Nanobody design against an Actinomycetes antitoxin

Target sequence: MTTLPLAEARNNLSKIVDEVERTHDAVTITRNGRPSAVVISVDDYESMMETFALLDSPEEQASLARAKEEYERGDVVTGDEMAELMRERARRETET

Starting nanobody, numbered sequentially rather than by an antibody scheme: EVQLVESGGGLVQAGGSLRLSCVASGIDIEFFLMAWYRQPPGNERDWVATIMFDETKYADSVKGRFTVSRDNAKNTLYLQMNSLEPEDTATYYCWDNLRNIWGQGTLVTVSS

Folding the sequences together gives this model.
């Protein structure tokens, strides 16, 4: 588990974002030695929320497994493109 | 790398209890969707329970008898199984949703 103070996270923000996207892991940010925020990729967040919503149905579980396989094989670029658009939206508020 | 290792299975009489453990390494499980599945002998793998943050879901067949939880300090997922029935006999697997990684399984046998 990676835990960083806010100042260090700020200095390495691009690396942190790349790492959570690549590793599917989380980074915890502390303020005054206390956990305050966590960074995970948007793609991972959305994937987990979808899975959780469907998990009490056997038919939906089978449909979810097929959709996940298609996403991993054929539409991974689309998921990455969506996550990138959300990141660009966040960055634009400081650059325009 | 992410690894999941289940333990705690065994032989138990109907009406008894067991607690299964799944120790995770290579990832902090606190922020991620984890689940338990089971595979009865000669059958397909069936969903049992899921935990994400502090939210849980259960299959209808285990509601009120099984409880999923985790200990973030030990990076360990638990399944507390009470009021066990012969129909609960299966190999139980821990699952990491994002990486689609399964543990090796731990066998639970419930005798009449």
């Amino acid at each position: 588990m990676t835990t960083l103070p806010l100042a260090e996270a700020r200095n390495n923000l691009s690396k942190i974002v790349d790492e959570v996207e690549r590793t599917h892991d989380a980074v915890t940010i502390t303020r005054n030695g206390r956990p305050s925020a966590v960074v995970i990729s948007v793609d991972d967040y959305e994937s987990m929320m979808e899975t959780f919503a469907l998990l009490d149905s056997p038919e939906e579980q089978a449909s979810l497994a097929r959709a996940k396989e298609e996403y991993e094989r054929g539409d991974v670029v689309t998921g990455d493109e969506m996550a990138e658009l959300m990141r660009e939206r966040a960055r634009r508020e400081t650059e325009t | 790398e992410v690894q999941l290792v289940e333990s705690g299975g065994g032989l138990v009489q109907a009406g008894g209890s067991l607690r299964l453990s799944c120790v995770a390494s290579g990832i902090d499980i606190e922020f991620f969707l984890m689940a338990w599945y089971r595979q009865p002998p000669g059958n397909e793998r069936d969903w049992v329970a899921t935990i994400m943050f502090d939210e849980t879901k259960y299959a209808d067949s285990v509601k009120g008898r099984f409880t999923v939880s985790r200990d973030n300090a030990k990076n360990t997922l638990y399944l507390q199984m009470n009021s066990l029935e012969p129909e609960d006999t299966a190999t139980y697997y821990c699952w990491d949703n994002l990486r689609n990684i399964w543990g090796q399984g731990t066998l639970v046998t419930v005798s009449s």

All structures and binding outcomes here are computed predictions, with no affinity measurement behind them.

Round 1. L33F, in the binder's CDR1, is expected to reduce affinity sharply relative to the starting design. L33 lies against M48, T51 and F52 on a target helix, and with phenylalanine in its place no reliable complex is predicted. Both side chains are hydrophobic, so the likely problem is fit: a rigid ring may need more room than this site offers. The starting design remains the running best.

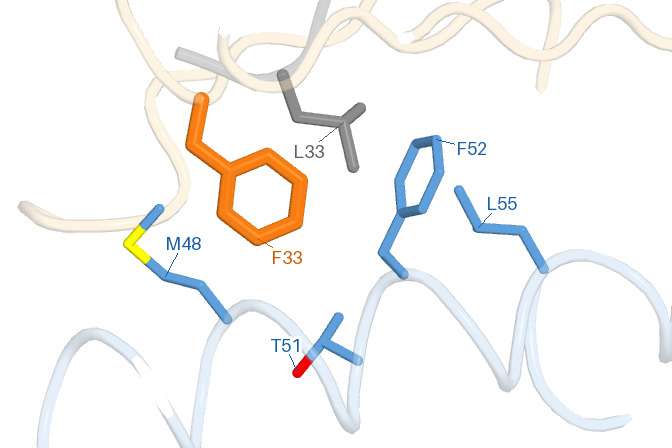
L33F beside target M48, T51, F52 and L55, with the old side chain in gray, the new one in orange and target residues in blue. Here and below, any dashes link polar atoms that lie close in one sampled model; some don't hold up in repeat predictions, and the text doesn't count them.

Round 2. With F31L+F32L, also in CDR1, affinity is expected to fall. Binder F31 rests on target V38, while binder F32 spreads across target H24, D25, A26, I40 and M48. The leucines only graze V38 and M48, respectively. The binder shifts, gaining a salt bridge from its R99 to target D25 but losing contacts with target M1 and M48 and the hydrogen bond from its N97 to target T51. Leucine seems too small to cover this surface, though the two changes cannot be judged separately. Neither is kept.

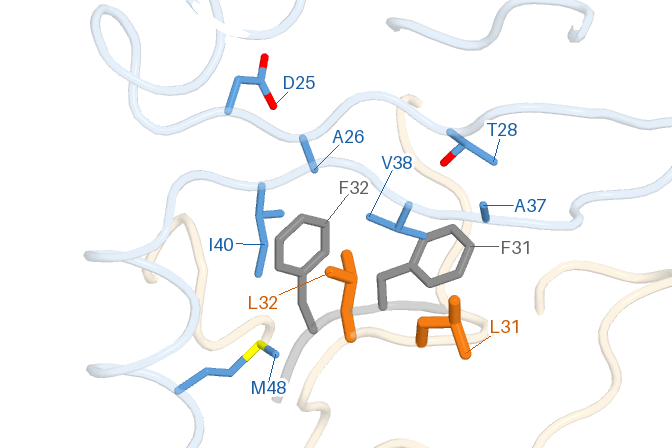
F31L+F32L with target D25, A26, V38, I40 and M48.

Round 3. T56N+K57R, in CDR2, is expected to weaken binding severely. Binder T56 only brushes target F52, whereas binder K57 lies against that residue and hydrogen-bonds to its backbone. The variant has no dependable placement on the target. Arginine preserves the charge, but its broad, flat end may not reproduce the lysine's geometry; the asparagine could also be responsible. The pair is dropped.

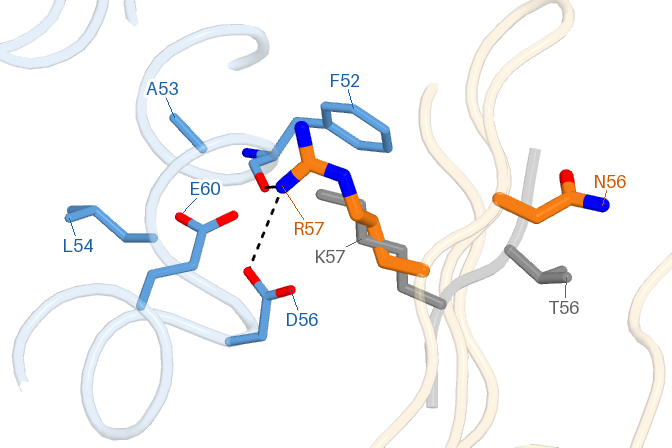
T56N+K57R near target F52, A53, L54 and D56.

Round 4. For F32R+K57V+N97W+L98M, a large loss of affinity is expected. The binder gives up the F32 ring, the K57 amine that bonds to the target backbone, and the N97 amide that bonds to target T51. Its L98, which touches target D44 and M48, becomes a more flexible methionine. No credible complex emerges, and with so much altered across the three CDRs, no single change can be blamed. The running best stays as it is.

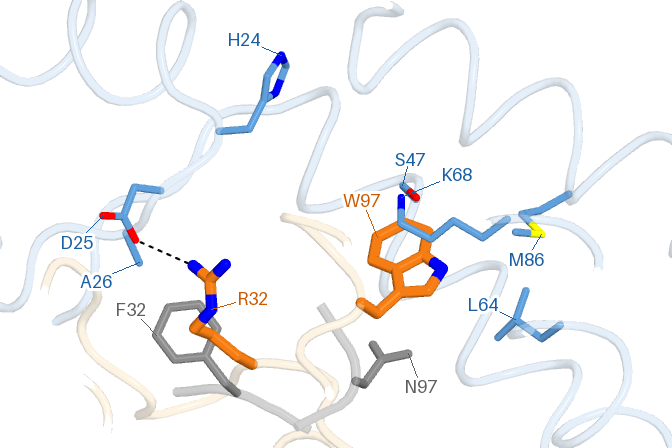
N97W and F32R among target H24, D25, A26, S47, L64 and K68.

Round 5. T50Y is expected to reduce affinity greatly. Binder T50, in CDR2, sits against target F52 and L55, and the tyrosine variant cannot be placed with confidence. An aromatic ring might seem a natural partner for these hydrophobic residues, but a short side chain already reaches them, so a large one probably holds the two proteins apart. The change is discarded.

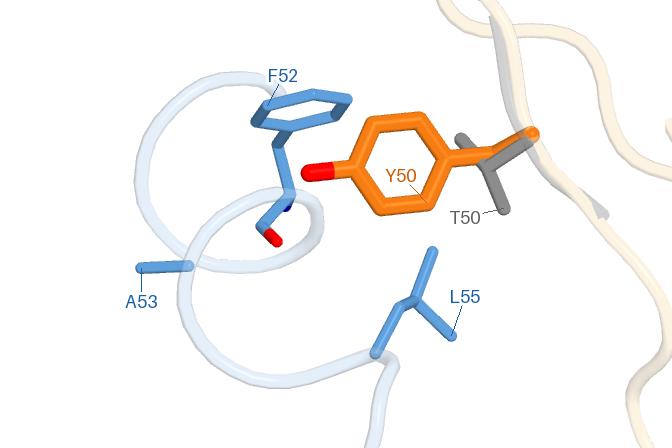
T50Y, laid onto the earlier design's pose, with target F52, A53 and L55.

Round 6. K57S+L98Y is also expected to cost a great deal of affinity. Serine is probably too short to make the bond from binder K57 to the backbone of target F52, and tyrosine brings a ring and a hydroxyl to the CDR3 position beside target D44 and M48. The prediction settles on no clear arrangement, leaving the share of each change unknown. The starting design is still the running best.

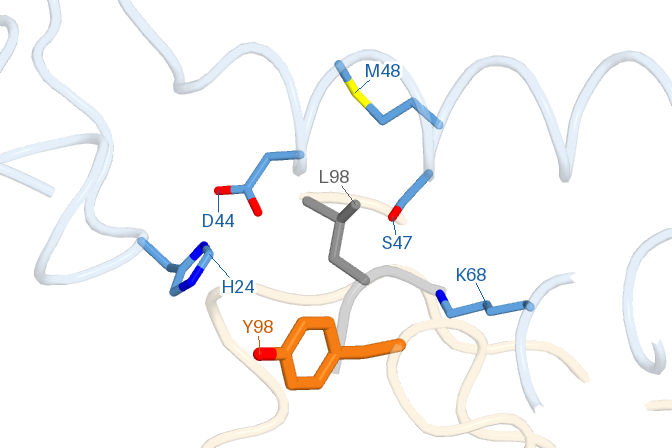
L98Y with target H24, D44, S47, M48 and K68.

Round 7. E55M, in CDR2, is expected to enhance affinity. The binder's glutamate touches target F52; methionine keeps that contact and extends it to target M49. Nearby, binder F53 comes to rest on target Y45. This face of the target helix is hydrophobic, so a flexible nonpolar chain plausibly suits it better than a carboxylate, which is costly to shield from water. The E55M design becomes the running best.

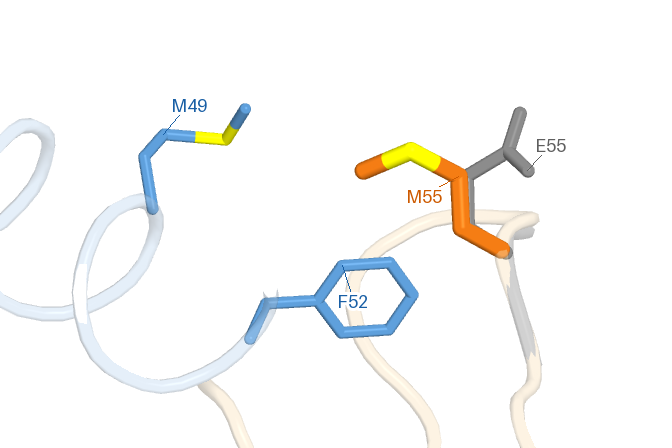
E55M with target M49 and F52, the old binder laid onto the new pose.

Round 8. Against that design, F32R+T50F+M52F+R99N is expected to lower affinity steeply. Binder F32 again loses its ring, and binder R99 no longer has the long side chain that bonds to the backbone of target H24. Rings replace binder T50, beside target F52 and L55, and binder M52, which lies across target M48, M49 and F52. No trustworthy complex is found. Crowding at binder position 50 would agree with round 5, but any of the four could contribute, and none is carried forward.

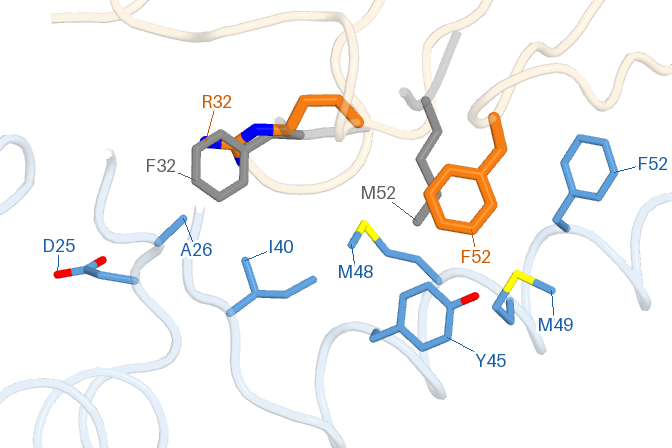
M52F and F32R with target D25, A26, I40, Y45, M48, M49 and F52.

Round 9. T56Y is expected to leave affinity about unchanged. Like the threonine it replaces, the binder's tyrosine makes only glancing contact with target F52. The position appears to lie at the rim of the interface, where extra bulk is tolerated but earns nothing. That makes K57R the likelier culprit in round 3, without proving it. The running best keeps T56.

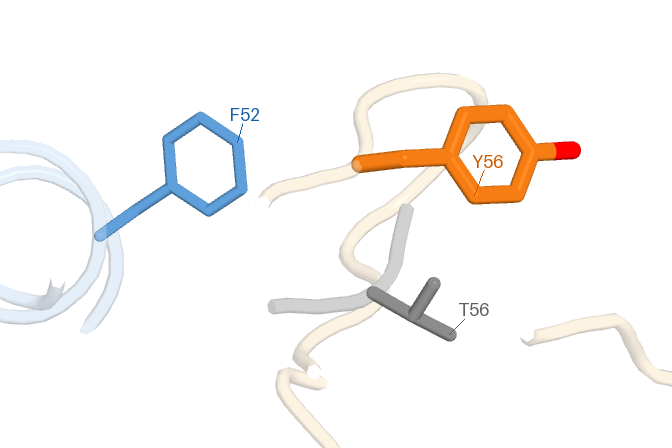
T56Y next to target F52.

Round 10. Affinity is expected to drop sharply with K57S+N97Y. In the running best, binder K57 bonds to the backbone of target F52 and A53 and forms a salt bridge with target D56, while binder N97 bonds to target T51. Serine has neither the lysine's reach nor its charge, and tyrosine is far larger than asparagine. The variant yields no convincing complex, possibly because polar anchors in both CDR2 and CDR3 are disturbed. Both changes are set aside.

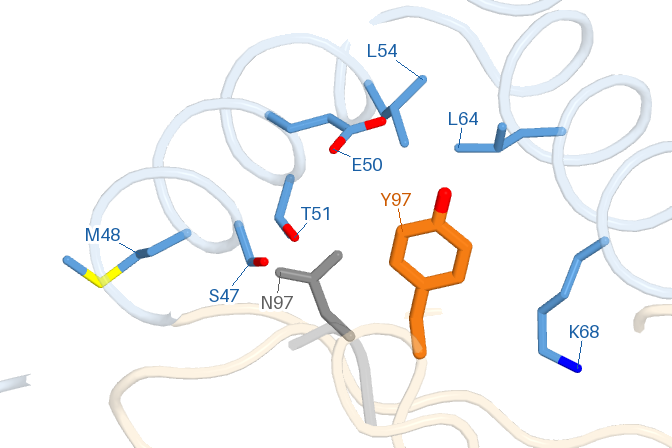
N97Y among target S47, M48, E50, T51, L54, L64 and K68.

Round 11. M52L+N97H is expected to enhance affinity. Leucine at binder position 52 covers the same target residues as methionine: M48, M49 and F52. Histidine at binder position 97 preserves the hydrogen bond to target T51 and adds contact with target S47 and M48, although binder F32 loses touch with target I40. A compact polar ring may supply extra surface without sacrificing the bond, and leucine has less flexibility to lose on binding. Either could account for the gain, and both join E55M in the running best.

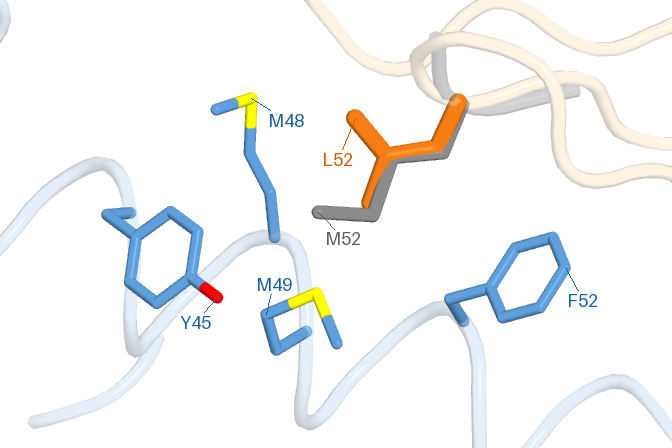
M52L with target Y45, M48, M49 and F52.

Round 12. A large reduction in affinity is expected from E30D+L33M+K57G+L98M. Binder E30 has no steady contact with the target, but the other positions do. Methionines replace the binder's branched leucines, L33 on target M48, T51 and F52 and L98 on target D44 and M48. Glycine removes the binder K57 side chain, and with it the backbone bond and the salt bridge to target D56. The binding mode becomes uncertain, as in every earlier replacement of this lysine, though it is never changed alone. The set is dropped.

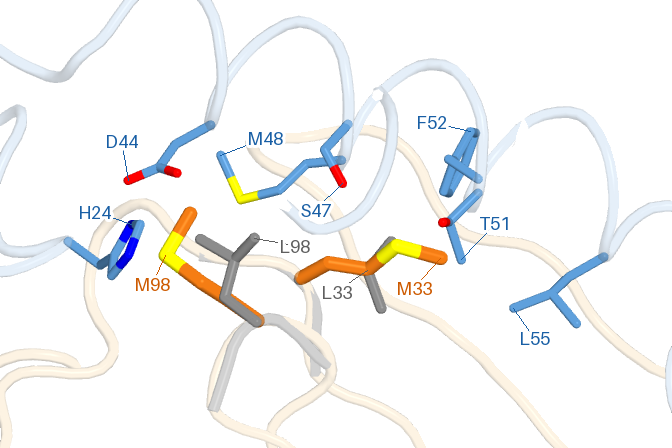
L33M and L98M, laid onto the earlier design's pose, with target D44, S47, M48, T51, F52 and L55.

Round 13. D28Y, in CDR1, is expected to reduce affinity. The binder's aspartate touches target M1, whereas tyrosine reaches target T28 and P35. The binder moves: its F32 gains target V38 but leaves H24 and D25, and its F53 leaves target Y45. An aromatic ring is a reasonable partner for proline, but in this background the new contacts apparently do not repay those lost in the shift. The round 11 design remains the running best.

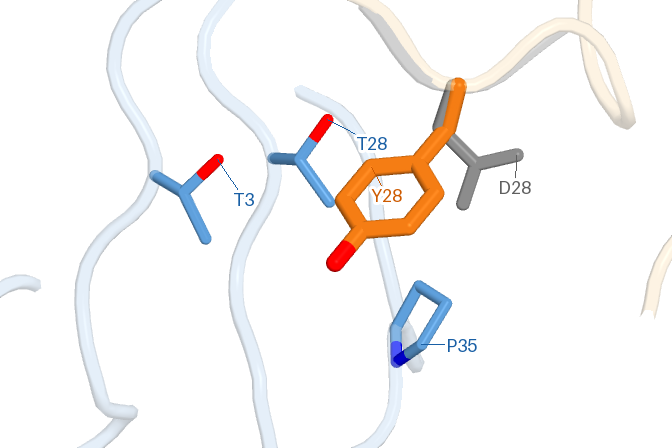
D28Y with target T3, T28 and P35, the old binder laid onto the new pose.

Round 14. I51L+L98F is expected to reduce affinity by a wide margin. Binder position 51, in CDR2, has no steady target contact with either side chain. Binder F98 keeps the leucine's contacts with target D44 and M48 and adds D25, A26 and I40. The contacts therefore do not explain the loss. I51L may disturb the support beneath CDR2, or the ring may fit poorly in this background. Neither change is retained.

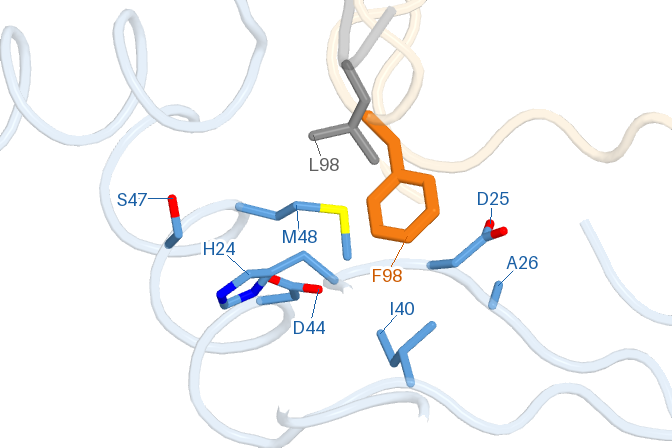
L98F among target H24, D25, A26, I40, D44, S47 and M48.

Round 15. D28Y+E30Q+T50G+L98F is expected to enhance affinity. Binder Y28 again trades target M1 for T28 and P35, and binder Q30 lightly brushes P35. Binder G50 keeps only slight contact with target F52 and L55. Binder F98 leaves target M48, covers D25, A26, I40 and D44, and hydrogen-bonds through its backbone to target K68. As the binder shifts, its F31 gains target P35, S36 and A37, while its F32 leaves target H24 and D25 and its R99 loses the backbone bond to H24. D28Y and L98F both appear in earlier losses, so their value seems to depend on context. Perhaps glycine makes room for a position that suits both rings, but no variant tests this. All four changes enter the running best.

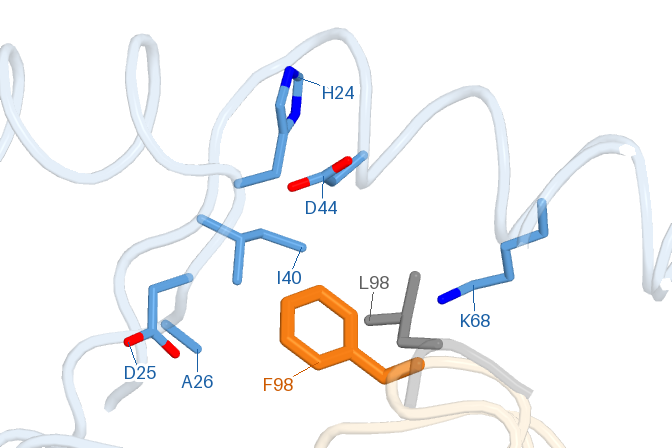
L98F with target H24, D25, A26, I40, D44 and K68, the old binder laid onto the new pose.

Round 16. With W95S+H97E, in CDR3, affinity is expected to decline. Binder W95 leans on target T51, and binder H97 bonds to T51 while touching target M48 and K68. The replacements turn toward target K68, serine with a hydrogen bond and glutamate with a salt bridge, and both abandon T51. Binder Y37 gains target A65 and K68 and binder F32 gains target V38, but binder W47 loses target D56. Polar links to a flexible lysine are probably a poor exchange for two rings seated against the helix. The running best is unchanged.

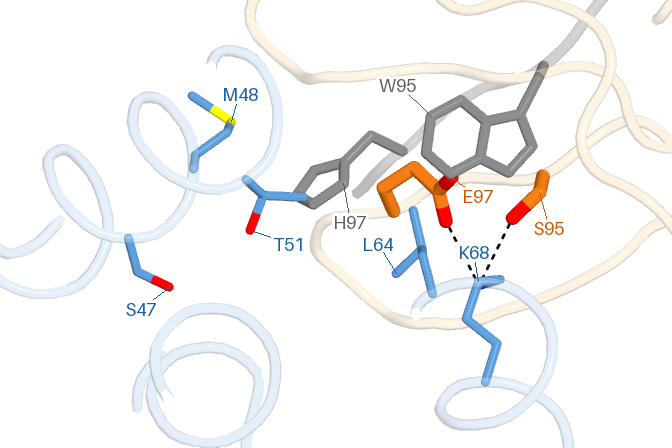
W95S+H97E with target S47, M48, T51, L64 and K68.

The best design overall comes from round 15 and carries D28Y+E30Q+T50G+M52L+E55M+N97H+L98F. Its interface is predicted with confidence, and it is expected to bind far more strongly than the starting nanobody.

Final sequence: EVQLVESGGGLVQAGGSLRLSCVASGIYIQFFLMAWYRQPPGNERDWVAGILFDMTKYADSVKGRFTVSRDNAKNTLYLQMNSLEPEDTATYYCWDHFRNIWGQGTLVTVSS

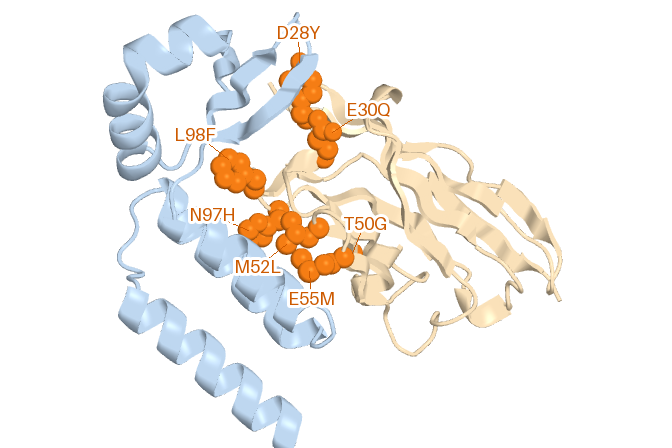
The whole final complex, with the target in pale blue, the binder in pale orange and side chains that differ from the start as orange spheres.

The predictions favor a binder that covers the target's helical face at Y45, M48, M49, T51, F52 and L55 with well-fitted hydrophobic side chains. Binder L33, L52, F53 and M55 do this, helped by W95 and framework W47, and methionine is preferred to glutamate at position 55. A second patch, along the target strands and adjoining residues from D25 to I40, takes the aromatic rings of binder Y28, F31, F32 and F98. Those at 28 and 98 are favored only in combination with each other, Q30 and G50.

Around these patches, the predictions favor a lysine at binder position 57 for the backbone of target F52 and A53 and the charge of D56, and a compact hydrogen-bonding residue such as histidine at 97 for target T51. The final model adds polar links from binder Y37, R99 and N100 to target Q61, D25 and E69, respectively. The clearest thing to avoid is an aromatic ring at binder position 33 or 50. On evidence from combined changes, the predictions also disfavor replacing binder K57, removing the rings at 31 and 32, placing tyrosine or tryptophan at 97, and giving up contact with target T51 for polar bonds to target K68.